# Supplementary Note: A nanobody interface on the DUF6922 domain-containing protein from Bacteroidota

## The site and the starting design

A single lysine stands out on the target surface considered here, because most of the side chains around it are greasy: a phenylalanine, a tryptophan, isoleucines and a run of leucines. It offers a positive charge that a binder can pair with, on a helical face that otherwise calls for hydrophobic contact. The target is the DUF6922 domain-containing protein from Bacteroidota, a domain of unknown function. The binder is a nanobody. Its poses and its changes in binding were all predicted by computation; none was measured.

Target sequence: MARDQIKSNSIHISDLSKHLFWDVDSTSIDFEKNKRLIIHRVMDYGLFIDWKILIKLYGIEEIAKIAIQIIDLDKRSASLISLLSGIPKDQFKCYTTPPLMPQHWSF

Starting nanobody: QVQLQESGGGLVQAGGSLRLSCAASGSSSSFDGMGWYRQAPGKQREFVAISLDTIPLYAGSVKGRFTISRDNAKNTVYLQMNSLEPEDTAVYYCNVFRGFVGYWGQGTQVTVSA

Residues are numbered sequentially along each chain, not by an antibody scheme. The lysine is the target's K52. In the starting design it formed a salt bridge with the binder's D53, in CDR2. Nearby, the binder's D32 (CDR1) and L52 (CDR2) lay against the target's F48, L57 touched I55, and I50 touched L84. CDR3 covered the other side of the site: F97 sat among the target's L80, L83 and L84, F100 met R76, S77 and L80, and N95 rested on L83. Two framework residues, Y37 and W104, also contacted L83, and the Y37 side chain hydrogen-bonded to its backbone. This design was the first lead.

## CDR2 across F48, K52 and L84

The first variant paired two mutations, L52→I in CDR2 and F97→Y in CDR3. The predicted effect was negative, and the starting design remained the current lead. L52 had touched the target's F48, and F97 had filled the space by L80, L83 and L84; neither replacement could be placed reliably by the model. The hydroxyl that tyrosine brings to a leucine-lined site may have been unwelcome, but the pairing leaves the two mutations' shares unresolved.

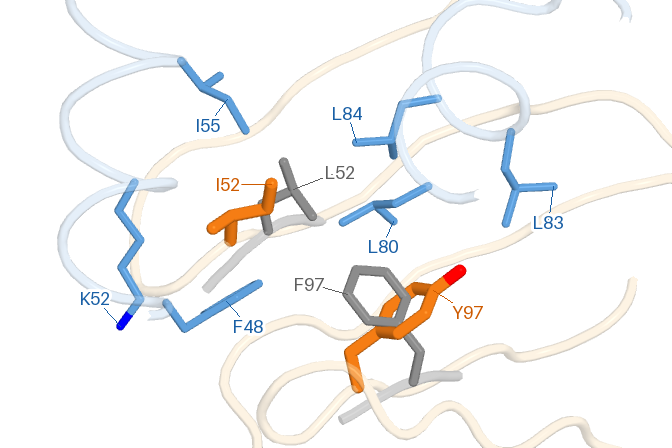
L52→I and F97→Y near the target's F48, K52, I55, L80, L83 and L84, with the old side chains in gray, the new ones in orange and the target in blue. In every panel, a dashed line is a polar contact in that particular model; the text counts only contacts that most of the models share.

The next variant combined I50→N and D53→E, both in CDR2. Its predicted effect was positive, and it became the current lead. N50 kept the contact with the target's L84 that I50 had made, while E53 kept the salt bridge with K52 and also lay along that lysine. Elsewhere, the binder's F47 reached G86 and L57 reached L84. Retaining the negative charge opposite K52 probably helped to preserve the site, but the gain cannot be assigned to either mutation alone.

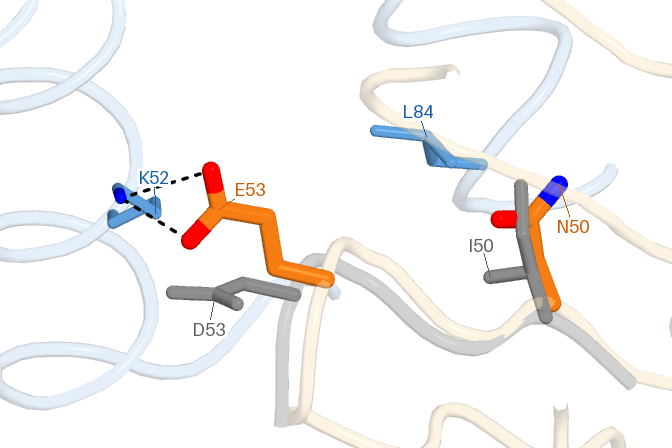
I50→N and D53→E beside the target's L84 and K52.

E53→S and I55→G were then made together in CDR2. A large negative effect was predicted, so the lead was unchanged. E53 had paired with the target's K52, and I55 had rested on K56; in the variant, neither new residue had a dependable position. Serine carries no charge to answer the lysine, which is a plausible source of the loss, although this variant did not separate it from the glycine mutation.

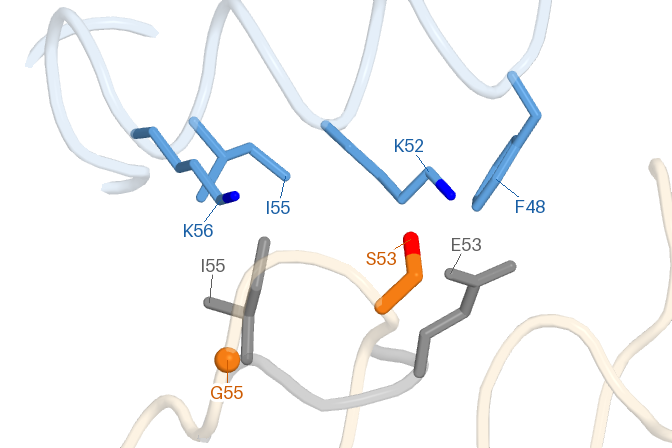
E53→S and I55→G, laid onto the pose of the design they were made from, near the target's F48, K52, I55 and K56.

I55→G was also made alone on the same lead. The predicted effect was neutral, and the mutation was not carried forward. Glycine has no side chain to replace isoleucine's contact with the target's K56, and none was seen. Other contacts moved: D32 formed a salt bridge with K52, L52 shifted from F48 to L84, F100 touched F48, and E53 no longer lay along K52 though its salt bridge remained. These exchanges may have offset one another. The result also places suspicion for the preceding loss on E53→S, or on the combination.

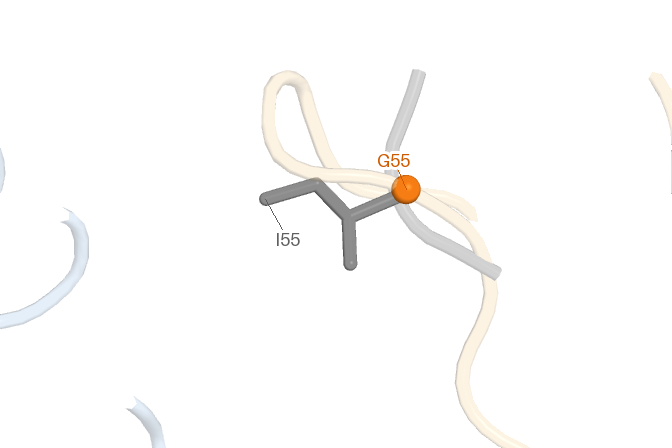
I55→G, with the earlier binder laid onto the variant's pose; no target residue lies close enough to be drawn.

L52→F, at the centre of CDR2, had a positive predicted effect and was carried forward. The leucine had touched the target's F48 and I55. The phenylalanine kept both and added W51 and L84, spanning more of the hydrophobic surface. A larger, aromatic side chain plausibly suits this part of the target, where two aromatic residues and two aliphatic ones lie within its reach.

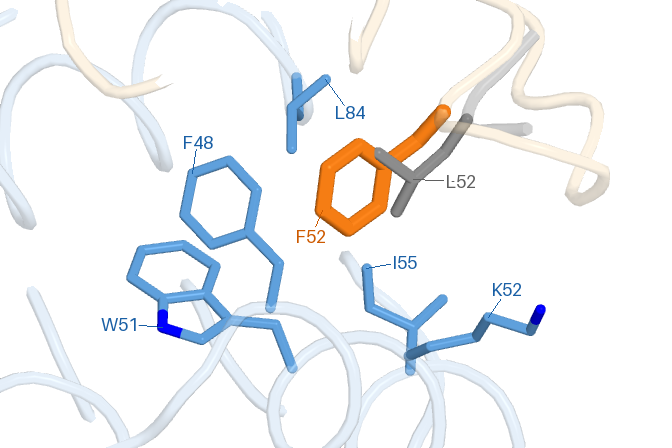
L52→F among the target's F48, W51, K52, I55 and L84.

I55→V brought a negative predicted effect, and the current lead stayed in place. I55 had by now settled against the target's K52, I55 and K56, whereas V55 held no lasting contact. The binder's F52 also lost W51, while D32 gained a salt bridge with K52. Valine is only slightly smaller than isoleucine, but its shorter side chain may have fallen short of this surface. That new salt bridge did not make up the difference.

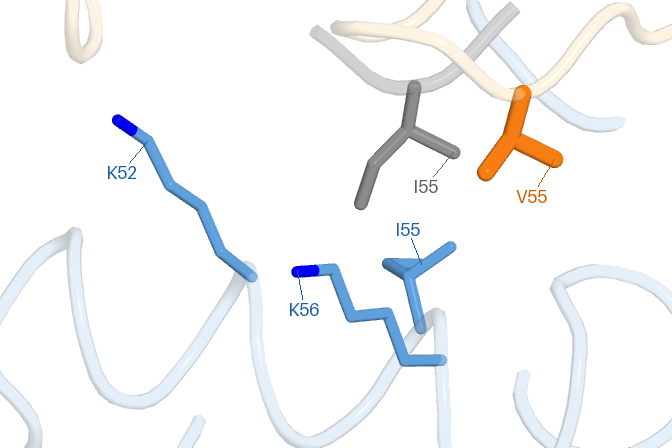
I55→V near the target's K52, I55 and K56.

## CDR3 along L80, L83 and R76

With N95→V, the predicted effect was neutral, and N95 was retained in the lead. Both the asparagine and the valine rested on the target's L83, so a hydrophobic side chain was tolerated without evident benefit. Around it, D32 gained a salt bridge with K52, N50 exchanged its packing on L84 for a side-chain hydrogen bond to that residue's backbone, and L57 reached E61. Against this, F52 lost W51 and I55 lost K56. The mixed changes are consistent with little net effect.

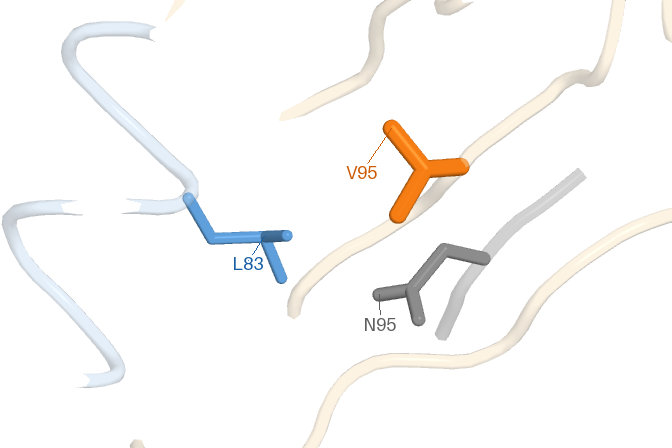
N95→V beside the target's L83.

F100→D was strongly negative by prediction and was set aside. F100 had covered the target's R76 and L80; D100 could not be placed with confidence. An acidic residue might seem a natural partner for the arginine, but the variant gave no sign of such pairing. The likely cost was exchanging a large hydrophobic ring for a charge beside L80.

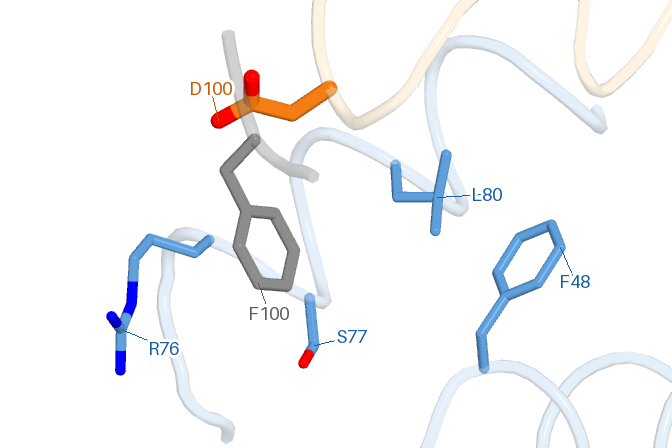
F100→D near the target's F48, R76, S77 and L80.

D32→L in CDR1 and F100→L in CDR3 were tested together. The predicted effect was again negative, and large, so the lead did not change. Before the mutations, D32 touched the target's F48 while F100 lay on R76 and L80; afterwards, neither leucine had a trustworthy placement. Removing an acidic group near K52 and an aromatic ring near R76 could each have done harm, and this variant alone does not distinguish them.

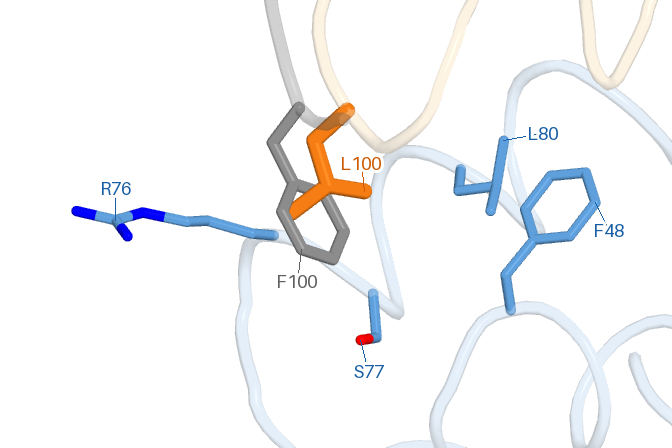
F100→L, from the variant that also carried D32→L, near the target's F48, R76, S77 and L80.

I55→L in CDR2 was joined with N95→D in CDR3. This variant had a large negative predicted effect, leaving the lead as it was. I55 had contacted the target's K52, I55 and K56, and N95 had contacted L83; both contacts lacked a reliable counterpart in the variant. A new negative charge against L83 is one plausible cause, especially as valine had been tolerated there, but the contribution of I55→L remains open.

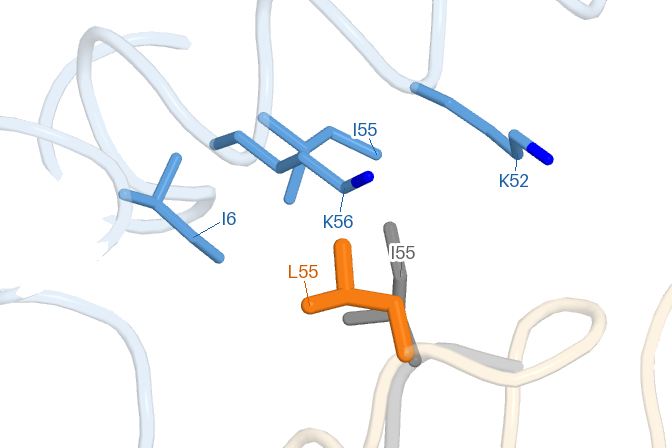
I55→L, from the variant that also carried N95→D, near the target's I6, K52, I55 and K56.

F97→G had a strongly negative predicted effect and was not adopted. In the lead, F97 occupied the space beside the target's L80, L83 and L84. Glycine has no side chain with which to fill it, and the model found no convincing position for the altered residue. Loss of hydrophobic bulk is the simplest explanation.

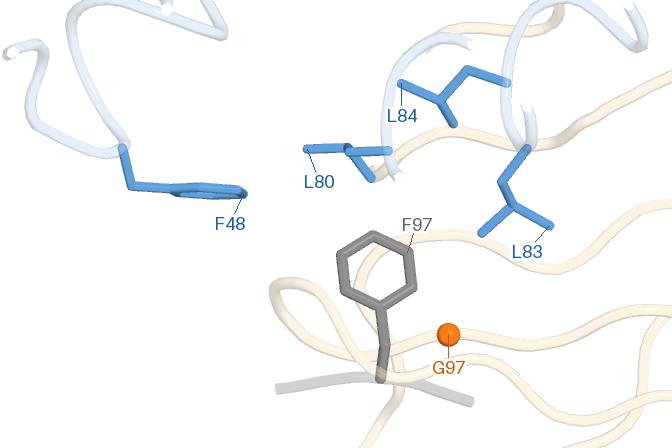
F97→G near the target's F48, L80, L83 and L84.

F100→L, now without any change at D32, also had a large negative predicted effect, and F100 stayed in the lead. The leucine still touched both of the phenylalanine's partners, the target's R76 and L80, so the listed contacts do not explain the loss. The missing aromatic ring may matter. This variant shows that F100→L was enough for a large predicted loss by itself, while the effect of D32→L remains unknown.

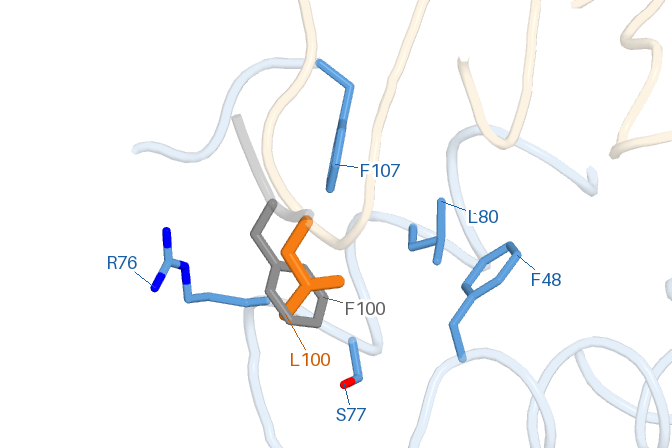
F100→L near the target's F48, R76, S77, L80 and F107.

For F97→S, the prediction was strongly negative, and the lead was kept. Serine held no stable contact where phenylalanine had met the target's L80, L83 and L84, and F52 lost W51 as well. D32 did gain a salt bridge with K52, but this did not rescue the variant. A small polar side chain is probably a poor substitute for an aromatic one among leucines.

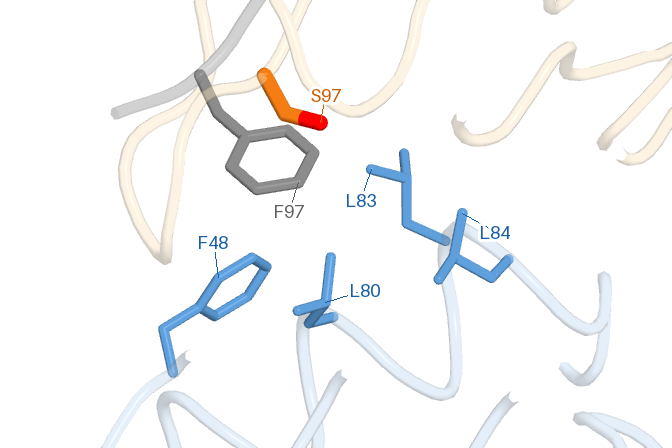
F97→S near the target's F48, L80, L83 and L84.

## The acidic residues beside K52 and F48

E53→D restored the residue of the starting design, now alongside N50 and F52. The predicted effect was positive, and the variant became the current lead. Both acids lay along the target's K52 and formed a salt bridge with it, so the contacts do not account for the gain. The shorter aspartate may simply fit better. The result also hints that glutamate was not the source of the earlier gain shared with I50→N, although F52 had since changed the surroundings.

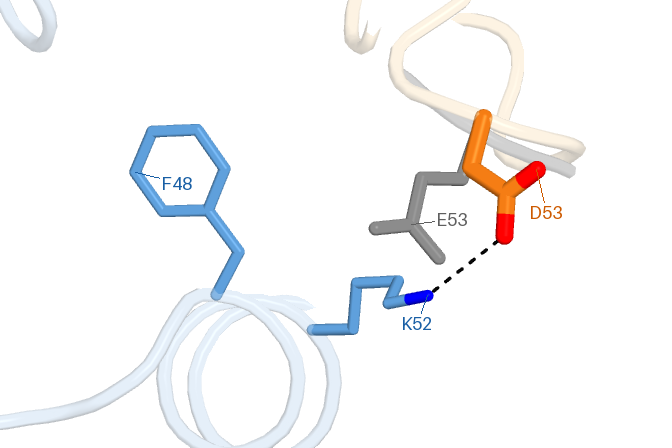
E53→D beside the target's K52 and F48.

D32→R in CDR1 had a large negative predicted effect, and D32 was kept. The arginine still touched the target's F48, as the aspartate had. However, F47 lost L84 and G86, and F100 lost F48, while D53 gained contact with F48. Putting a positive charge near K52 probably created repulsion where an acid had been favorable.

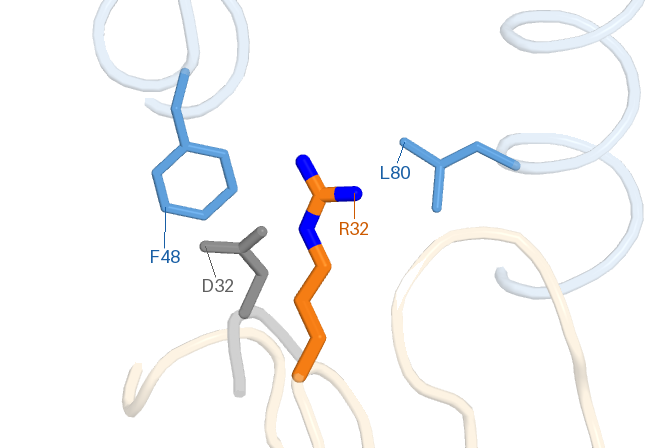
D32→R near the target's F48 and L80.

## CDR3 between F48 and L80

F97→A and G99→I were made together. The predicted effect was strongly negative, and neither mutation was carried forward. F97 had been in contact with the target's F48, L80, L83 and L84, and G99 had just grazed F48; neither replacement was placed securely. Alanine's small side chain would leave much of the phenylalanine's space empty, in keeping with the losses from glycine and serine. The effect of G99→I cannot be isolated.

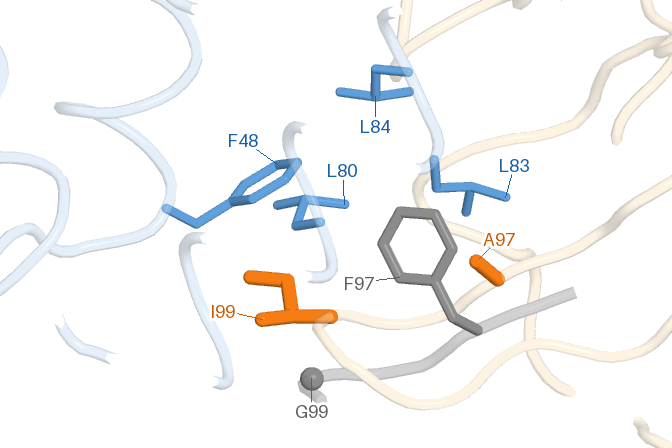
F97→A and G99→I near the target's F48, L80, L83 and L84.

F100→V also proved strongly negative in prediction, so the phenylalanine remained. F100 had bridged the target's F48, R76 and L80, but V100 kept only R76, while D53 gained contact with F48. Valine is smaller and lacks an aromatic ring, which probably left this part of the site poorly covered.

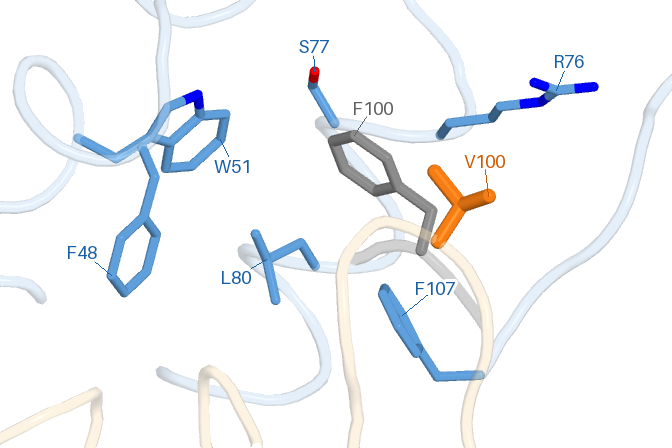
F100→V near the target's F48, W51, R76, S77, L80 and F107.

## The final interface

The best design overall was the lead established by E53→D. It differed from the starting nanobody by I50→N and L52→F, and its predicted improvement over that design was large. The model placed its interface with moderate confidence.

Final nanobody: QVQLQESGGGLVQAGGSLRLSCAASGSSSSFDGMGWYRQAPGKQREFVANSFDTIPLYAGSVKGRFTISRDNAKNTVYLQMNSLEPEDTAVYYCNVFRGFVGYWGQGTQVTVSA

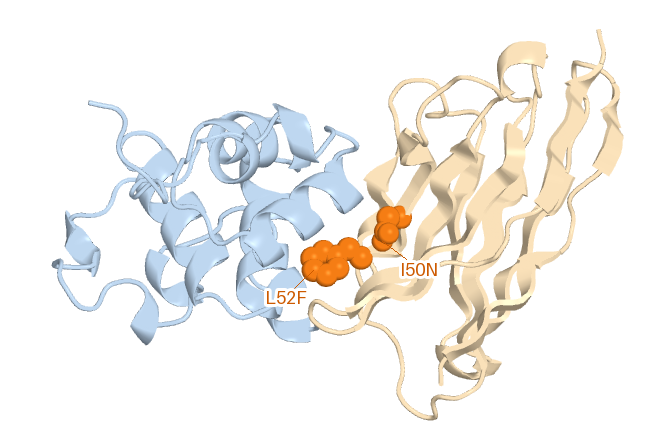
The whole final complex, with the target in pale blue, the binder in pale orange and the side chains that differ from the start as orange spheres.

## What this target wants from a binder

The predictions favored large aromatic side chains at three binder positions. F97 belonged against the target's L80, L83 and L84: glycine and serine each brought large predicted losses, as did alanine in a paired variant. Tyrosine there remains unresolved. F100 belonged by F48, R76 and L80, where aspartate, leucine and valine were all strongly disfavored. F52 improved on leucine by spanning F48, W51, K52, I55 and L84; isoleucine was tested only in a pair.

Around the target's K52, the predictions favored acidity. Aspartate at position 53 was preferred to glutamate in the later design, and serine is suspect, though it was tested only with I55→G. Aspartate at position 32 was strongly preferred to arginine; leucine there was never isolated.

Other positions gave softer guidance. N50 suited the contact with L84, but its gain was shared with D53→E. I55 was preferred to valine, although glycine had been neutral in an earlier lead. At position 95, asparagine and valine were equivalent, and aspartate is doubtful but was not tested alone.

For this site, then, the predictions favor keeping broad aromatic rings on the hydrophobic face and acids near K52. They advise against shrinking F97 or F100, placing a charge at position 100, or bringing a positive charge to position 32.